User: What surface does this minibinder cover on its target, a probable inosine/xanthosine triphosphatase from Bacillales?

Target: MKIIVGSANRSKVAAVREAFASLDMDVEVFGSETESGVPGQPVGDEETLAGARNRALSALRAGENCDLAIGLEGGVKELDGRLFICNWGALALPDGTVMLAGGAQIPVPGEVAEPVRMGRELGPVMEKYTSRSDIRQSGGAVGVFTAGTVSRSEMFRHVVLLLAGQWRFDADREEAAPEQ

Starting binder: GEEDRQELLDLLLQFLAAEDRFENAELERDKRVQYQENGGVFPPELTIPITVPPDSPELQAAIEALAQEMEALELEMADLMRQIFAVQERMAQ

The predicted pose of the binder on its target:
Amino acid sequence: MKIIVGSANRSKVAAVREAFASLDMDVEVFGSETESGVPGQPVGDEETLAGARNRALSALRAGENCDLAIGLEGGVKELDGRLFICNWGALALPDGTVMLAGGAQIPVPGEVAEPVRMGRELGPVMEKYTSRSDIRQSGGAVGVFTAGTVSRSEMFRHVVLLLAGQWRFDADREEAAPEQ
Amino acid sequence: GEEDRQELLDLLLQFLAAEDRFENAELERDKRVQYQENGGVFPPELTIPITVPPDSPELQAAIEALAQEMEALELEMADLMRQIFAVQERMAQ
């Protein structure tokens, strides 16, 4: 099965490969740089979703004889007076079907703990994640704000699993559906 | 306040953009290293095709240029994160 990802981005391509491998599917995954039709770093869910959808559709059109295309887009949104790192994905089929999924979100720490906690807790974390070598190992902004627990690629991977799950569910319905 | 939140948003967007550029440069560098090590066995075409011989000085120069870009982006990301932390600390006051 041939899958085109609407990005050359390492985290996005890896996320697709790892998700489909975890589903025990024999797939060939290719990245193809595409235009998102939105700013390079979208703001808000609608803009981020549109970017993901546009990347999926563009990859589908550029890919010859692919079975499906996937677009992934990261962004920032405002929610509850805070900034959140967010992401969206889209899966596009040759028949024109598009499936969408929103990924997990975390707030960017916008407020700092009480001074007593600040003096004991933030200093070491700031030093840990602000060197060149430490920032490289952090797994991106998500990695920094989760103390290395969750990487950017892992955030995208879950979105791909949601898309693949919807695609499988829809395929199962099509096989069970009576003929018109 | 709102000025601090806007500054935080702007810095975060710049960090995420640098993160994307770093990961793309890393992928392009790794493909070229693999192509060089495998004697010109061409990996799948996912982005810009490799058009030079595997033992060429042009390929080595491209690998080194990508490594330099990665280093610059790592420094940029580290600096942006320091600025993000500084804004967050200021917002706590």

Advisor: The binder's first helix runs from a hydrophobic patch on the target (V76, L83, V108) to a polar, basic area (N9, R10, S11, R152). Its second helix covers target M126, T130, R132 and I135, and the connecting loop reaches target F30. Every structure and outcome here is a computational prediction, unconfirmed by measurement.

User: What does the trial L12A/F22H do?

Advisor: It underperforms in silico against the parent, the best design so far. In the first helix, L12 rests against target V76 and V108, whereas alanine only grazes V76. Neither residue at 22 makes steady contact, so lost hydrophobic packing is the likelier cause.

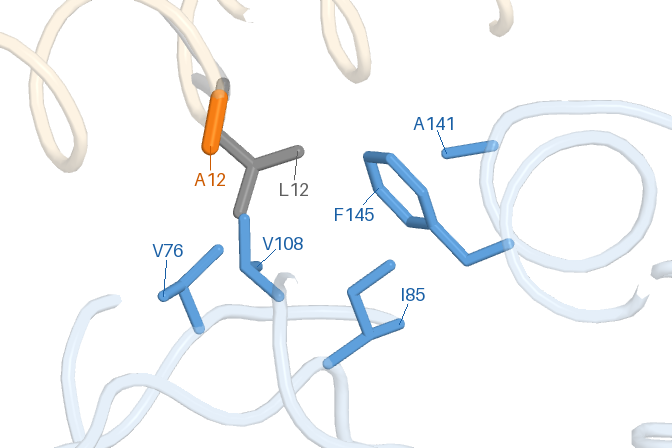
L12A near target V76 and V108, with the old side chain gray, the new one orange and target residues blue. These views use one predicted model apiece and draw its polar contacts as dashes; the description keeps to bonds found in a majority of the models.

User: And L12Y/A17L?

Advisor: This is inferior by the score, and the binder cannot be placed reliably. Tyrosine may crowd the target's V76/V108 patch, or leucine may not fit where A17 skims target Q41. The trial cannot separate them.

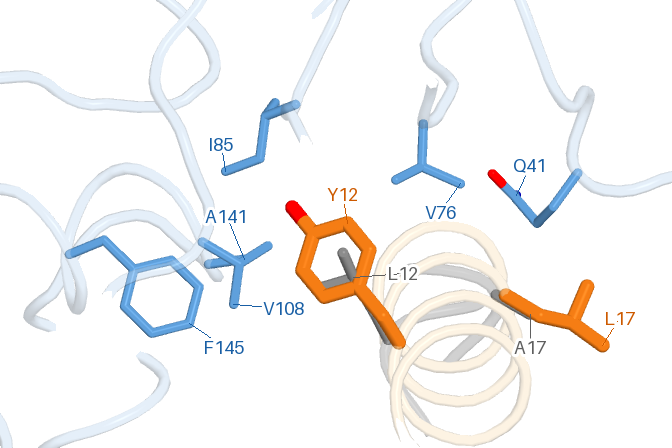
L12Y/A17L with target Q41, V76 and V108.

User: How about N24T/E26D?

Advisor: It outperforms the parent in silico, and both first-helix swaps carry forward. T24 settles against target A8, which asparagine only brushes, while the shorter D26 keeps the salt bridge to target R10. Binder E23 gains a backbone hydrogen bond to target R10, and binder L27 reaches target R10 and V13. The helix seems to sit more snugly, though either swap could be responsible.

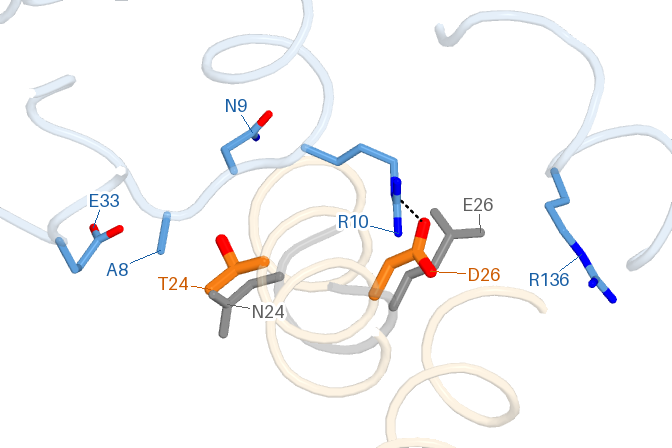
N24T/E26D with target A8, N9 and R10.

User: What comes of L16F/E89R?

Advisor: It ties by the score, so the parent stays. F16 extends the first helix's contact from target Q41 to V76, I85 and A141, but binder E19 loses its hydrogen bond to target G140. In the second helix, E89 meets target L122, while arginine only skims M126. Gains and losses may cancel.

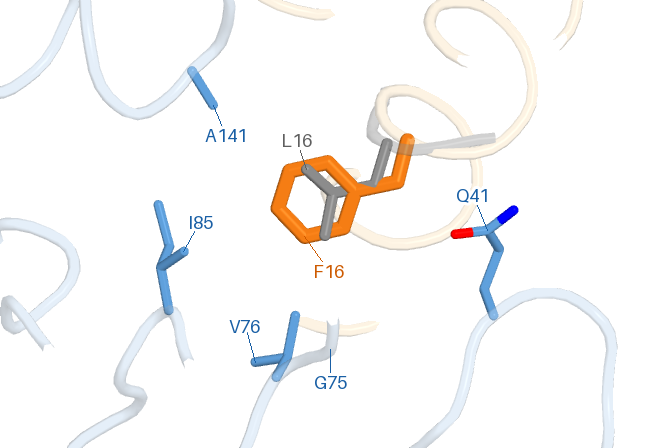
L16F among target Q41, V76, I85 and A141.

User: How does L13T/E28L fare?

Advisor: It is superior by the score and becomes the parent. T13 keeps target Q41 and V76 but gives up V43, which binder L9 picks up. Further along the first helix, L28 lies against target A8, which glutamate hardly reaches, and binder D20 gains a salt bridge to target K12. A small polar residue plausibly suits the glutamine, and leucine the alanine's methyl group, but neither swap is tested alone.

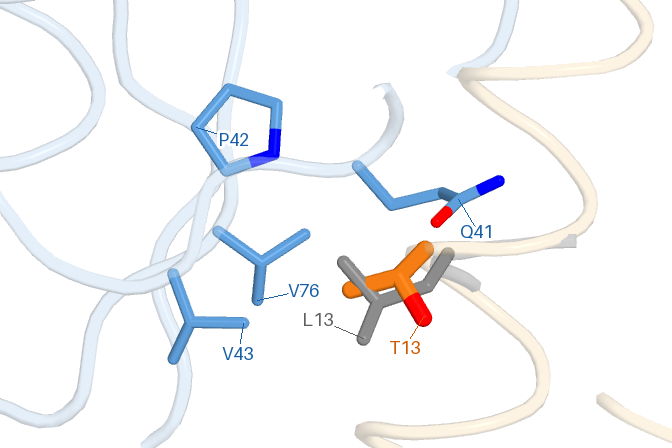
L13T beside target Q41, V43 and V76.

User: What about R5K/E19D?

Advisor: The result is level in silico, and the parent stands. Early in the first helix, K5 preserves arginine's links to target E78 and G81 but not E111. D19 retains the salt bridge to target R152 but lacks glutamate's hydrogen bonds to the G140 and A141 backbone. Conserving the charges may cushion these losses.

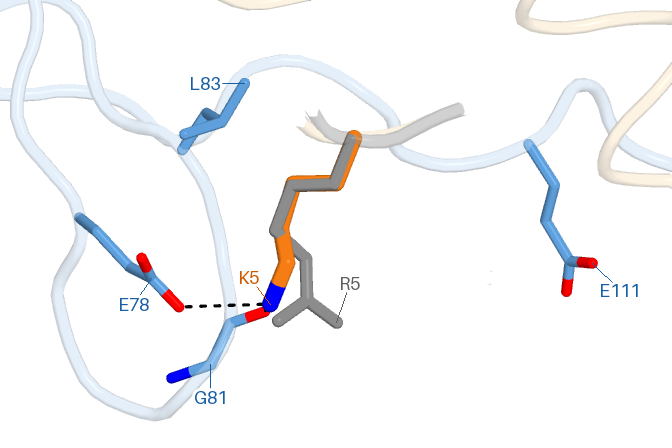
R5K with target E78, G81, L83 and E111.

User: And L28F/R82Q?

Advisor: This pair underperforms in silico. F28 meets target A8 as leucine does. In the second helix, Q82 still touches target T130 but loses arginine's hydrogen bond to its backbone. Binder D20 and E23 also both lose their salt bridges to target R152, so a weakened polar network may be the cost.

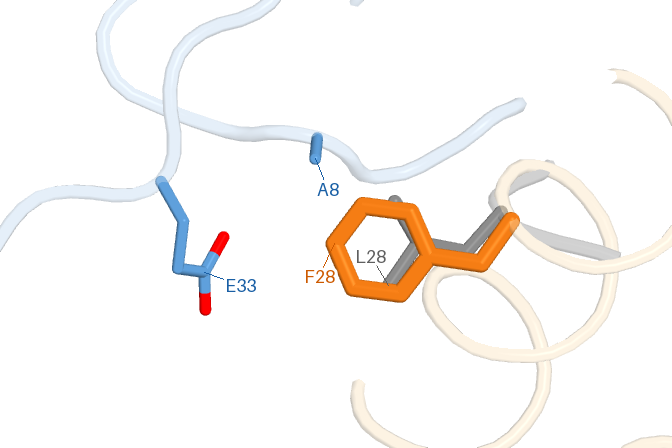
L28F near target A8 and E33.

User: What happens with L27M/E71A?

Advisor: By the score it is comparable, and the parent is kept. Methionine covers the same target residues as L27: A8, R10 and V13. A71 gives up the second-helix glutamate's salt bridge to target R132, perhaps cheaply because binder E74 also pairs with that arginine.

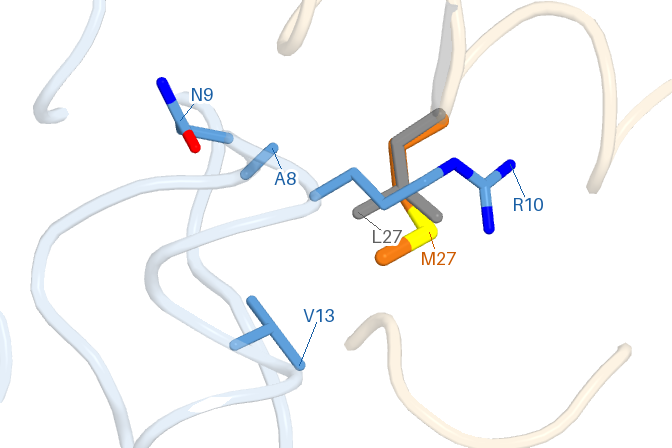
L27M against target A8, R10 and V13.

User: How does T24I/L46I do?

Advisor: It is far inferior by the score, with no dependable placement of the binder. In the parent, T24 sits against target A8, while loop residue L46 lightly brushes target A8, F30 and G31. Isoleucine may be too bulky at 24, or its branching may disturb the loop.

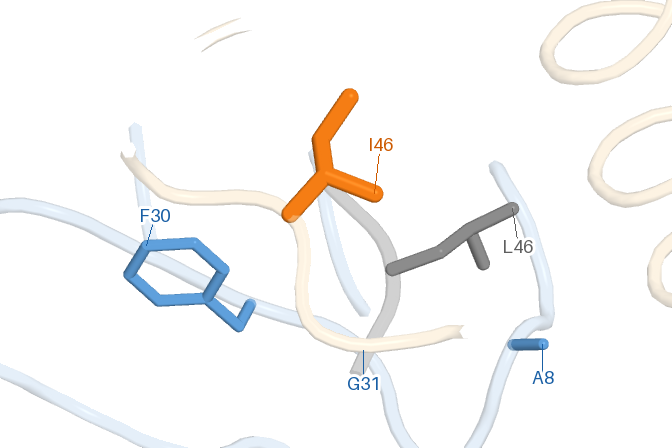
L46I laid onto the parent's pose, near target A8, F30 and G31.

User: What about T13L/E23D?

Advisor: It underperforms heavily in silico, and its binding mode is unresolved. The parent's E23 hydrogen-bonds to target R10 and S11 and pairs with R152, a network that aspartate may be too short to span. Leucine at 13, beside target Q41 and V76, is accommodated in earlier parents, so suspicion falls mainly on E23D.

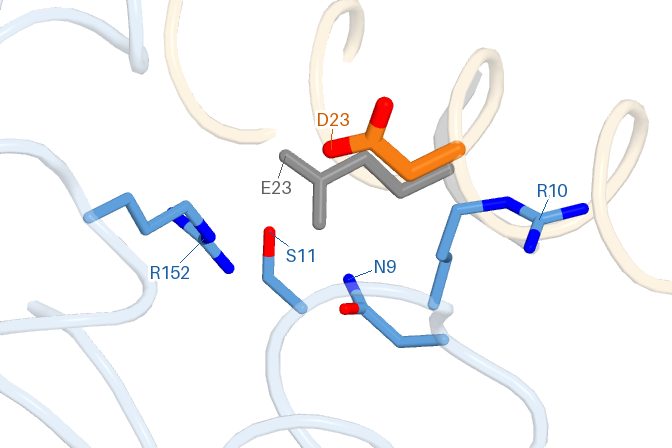
E23D laid onto the parent's pose, with target N9, R10, S11 and R152.

User: And D20H/F85M?

Advisor: By the score this is much inferior, and no trustworthy complex emerges. Histidine removes the charge with which D20 engages target K12 and R152. Methionine replaces a second-helix ring nestled against target V125, M126, T130 and V144. Either loss could explain the drop.

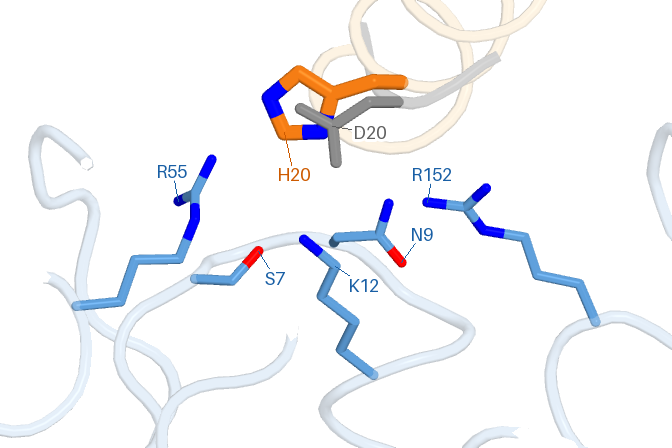
D20H laid onto the parent's pose, with target N9, K12 and R152.

User: What does F15L/A78N give?

Advisor: It roughly matches the parent in silico and is not retained. L15 keeps target A141 but loses the ring's contact with I135. On the second helix, A78 fits against target S131 and I135, whereas asparagine only grazes I135. Binder M81 gains target A141, but the contacts do not clearly explain the tolerance.

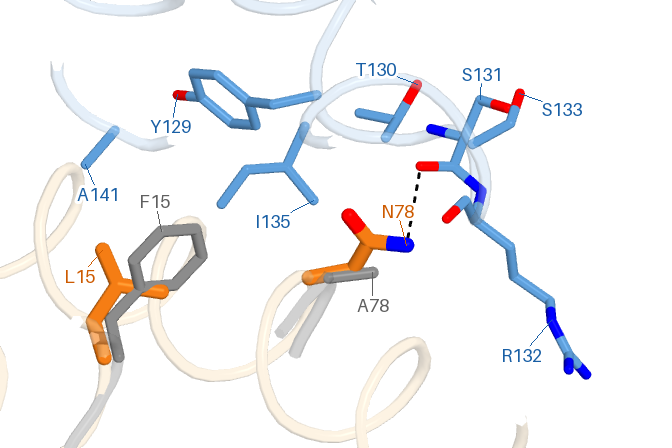
F15L/A78N with target S131, I135 and A141.

User: How about T13Y/T24I?

Advisor: It underperforms by a wide margin in silico, leaving the binder's position uncertain. Both swaps enlarge first-helix threonines, one facing target Q41 and V76, the other target A8. Crowding is plausible. T24I now appears in two large drops, which makes it suspect without clearing tyrosine.

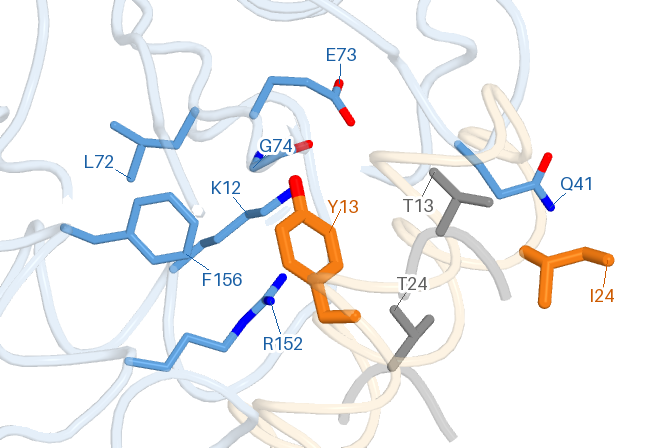
T13Y/T24I laid onto the parent's pose, with target K12, Q41 and R152.

User: What is the effect of R5Q/I48M?

Advisor: Little changes by the score, so the parent remains. Q5 loses the salt bridges to target E78 and E111 but still hydrogen-bonds to the G81 backbone and touches L83. In the loop, M48 meets target E33 as isoleucine does. The charge at binder position 5 appears dispensable.

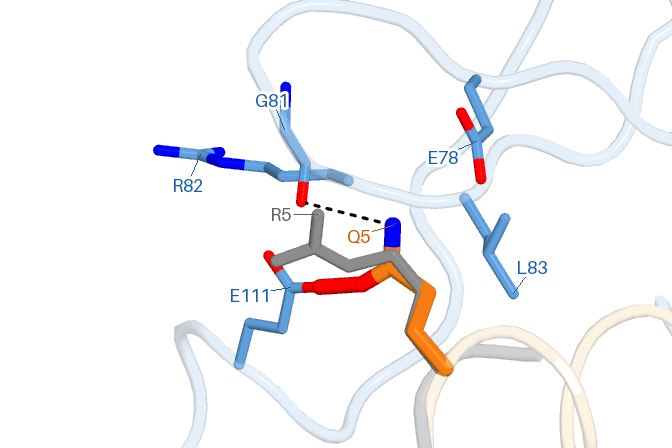
R5Q with target E78, G81, L83 and E111.

User: And A17Y/L75Y?

Advisor: This variant is greatly inferior by the score and cannot be positioned with confidence. A17 lies near target Q41, and the second helix's L75 leans on target R132. Both trials that enlarge residue 17 do poorly, suggesting limited room, although each includes another swap.

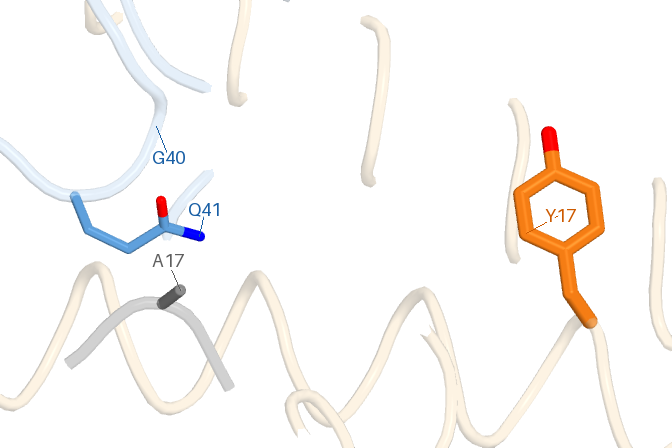
A17Y laid onto the parent's pose, beside target G40 and Q41.

User: How does T47H/Q88M compare?

Advisor: It is on a par in silico and is not adopted. H47 loses threonine's hydrogen bond to target S32 but keeps the loop's backbone pairing with target G31, which needs no particular side chain. On the second helix, M88 loses glutamine's hydrogen bond to target P109, still touches that proline, and trades target L122 for F145. Nonpolar contact may compensate.

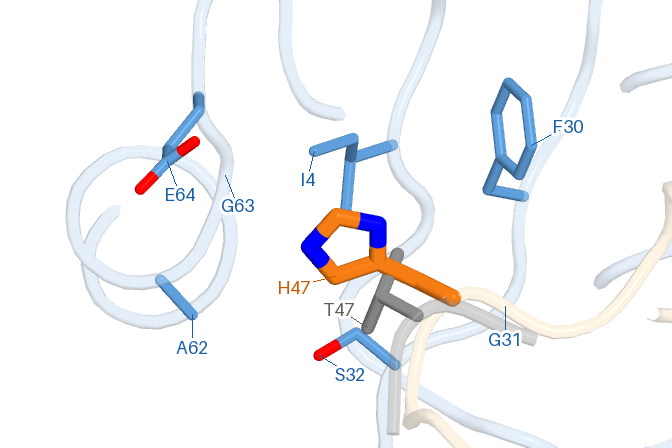
T47H beside target F30, G31 and S32.

User: Which design is best overall?

Advisor: The one carrying L13T/N24T/E26D/E28L, which far outperforms the start in silico and has a confidently predicted interface.

Its sequence: GEEDRQELLDLLTQFLAAEDRFETADLLRDKRVQYQENGGVFPPELTIPITVPPDSPELQAAIEALAQEMEALELEMADLMRQIFAVQERMAQ

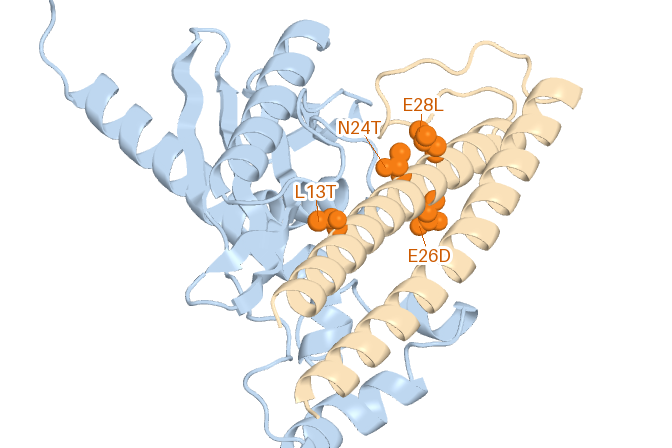
The whole final complex, with the target pale blue, the binder pale orange and side chains that differ from the start as orange spheres.

User: What does this target want from a binder?

Advisor: The predictions favor an acidic middle on the first helix, flanked by nonpolar contacts, though paired swaps make each position's role an inference. Binder D20 faces target K12 and R152, and the longer E23 spans target S11 and R152. Either acid serves at 19, while D26 pairs with target R10.

For packing, they favor binder L12 on the target's V76/V108 patch, compact threonines at 13 and 24, leucine or methionine at 27, and leucine at 28 beside target A8. On the second helix, the best design keeps hydrophobic M81 and F85 around target V144, with binder R82 bonding to the backbone of target T130.

Binder positions 5, 47, 48, 71 and 88 appear tolerant. The predictions argue against added bulk at 13, 17, 24 and possibly 75, against alanine or tyrosine at 12, and against neutralizing D20 or shortening E23.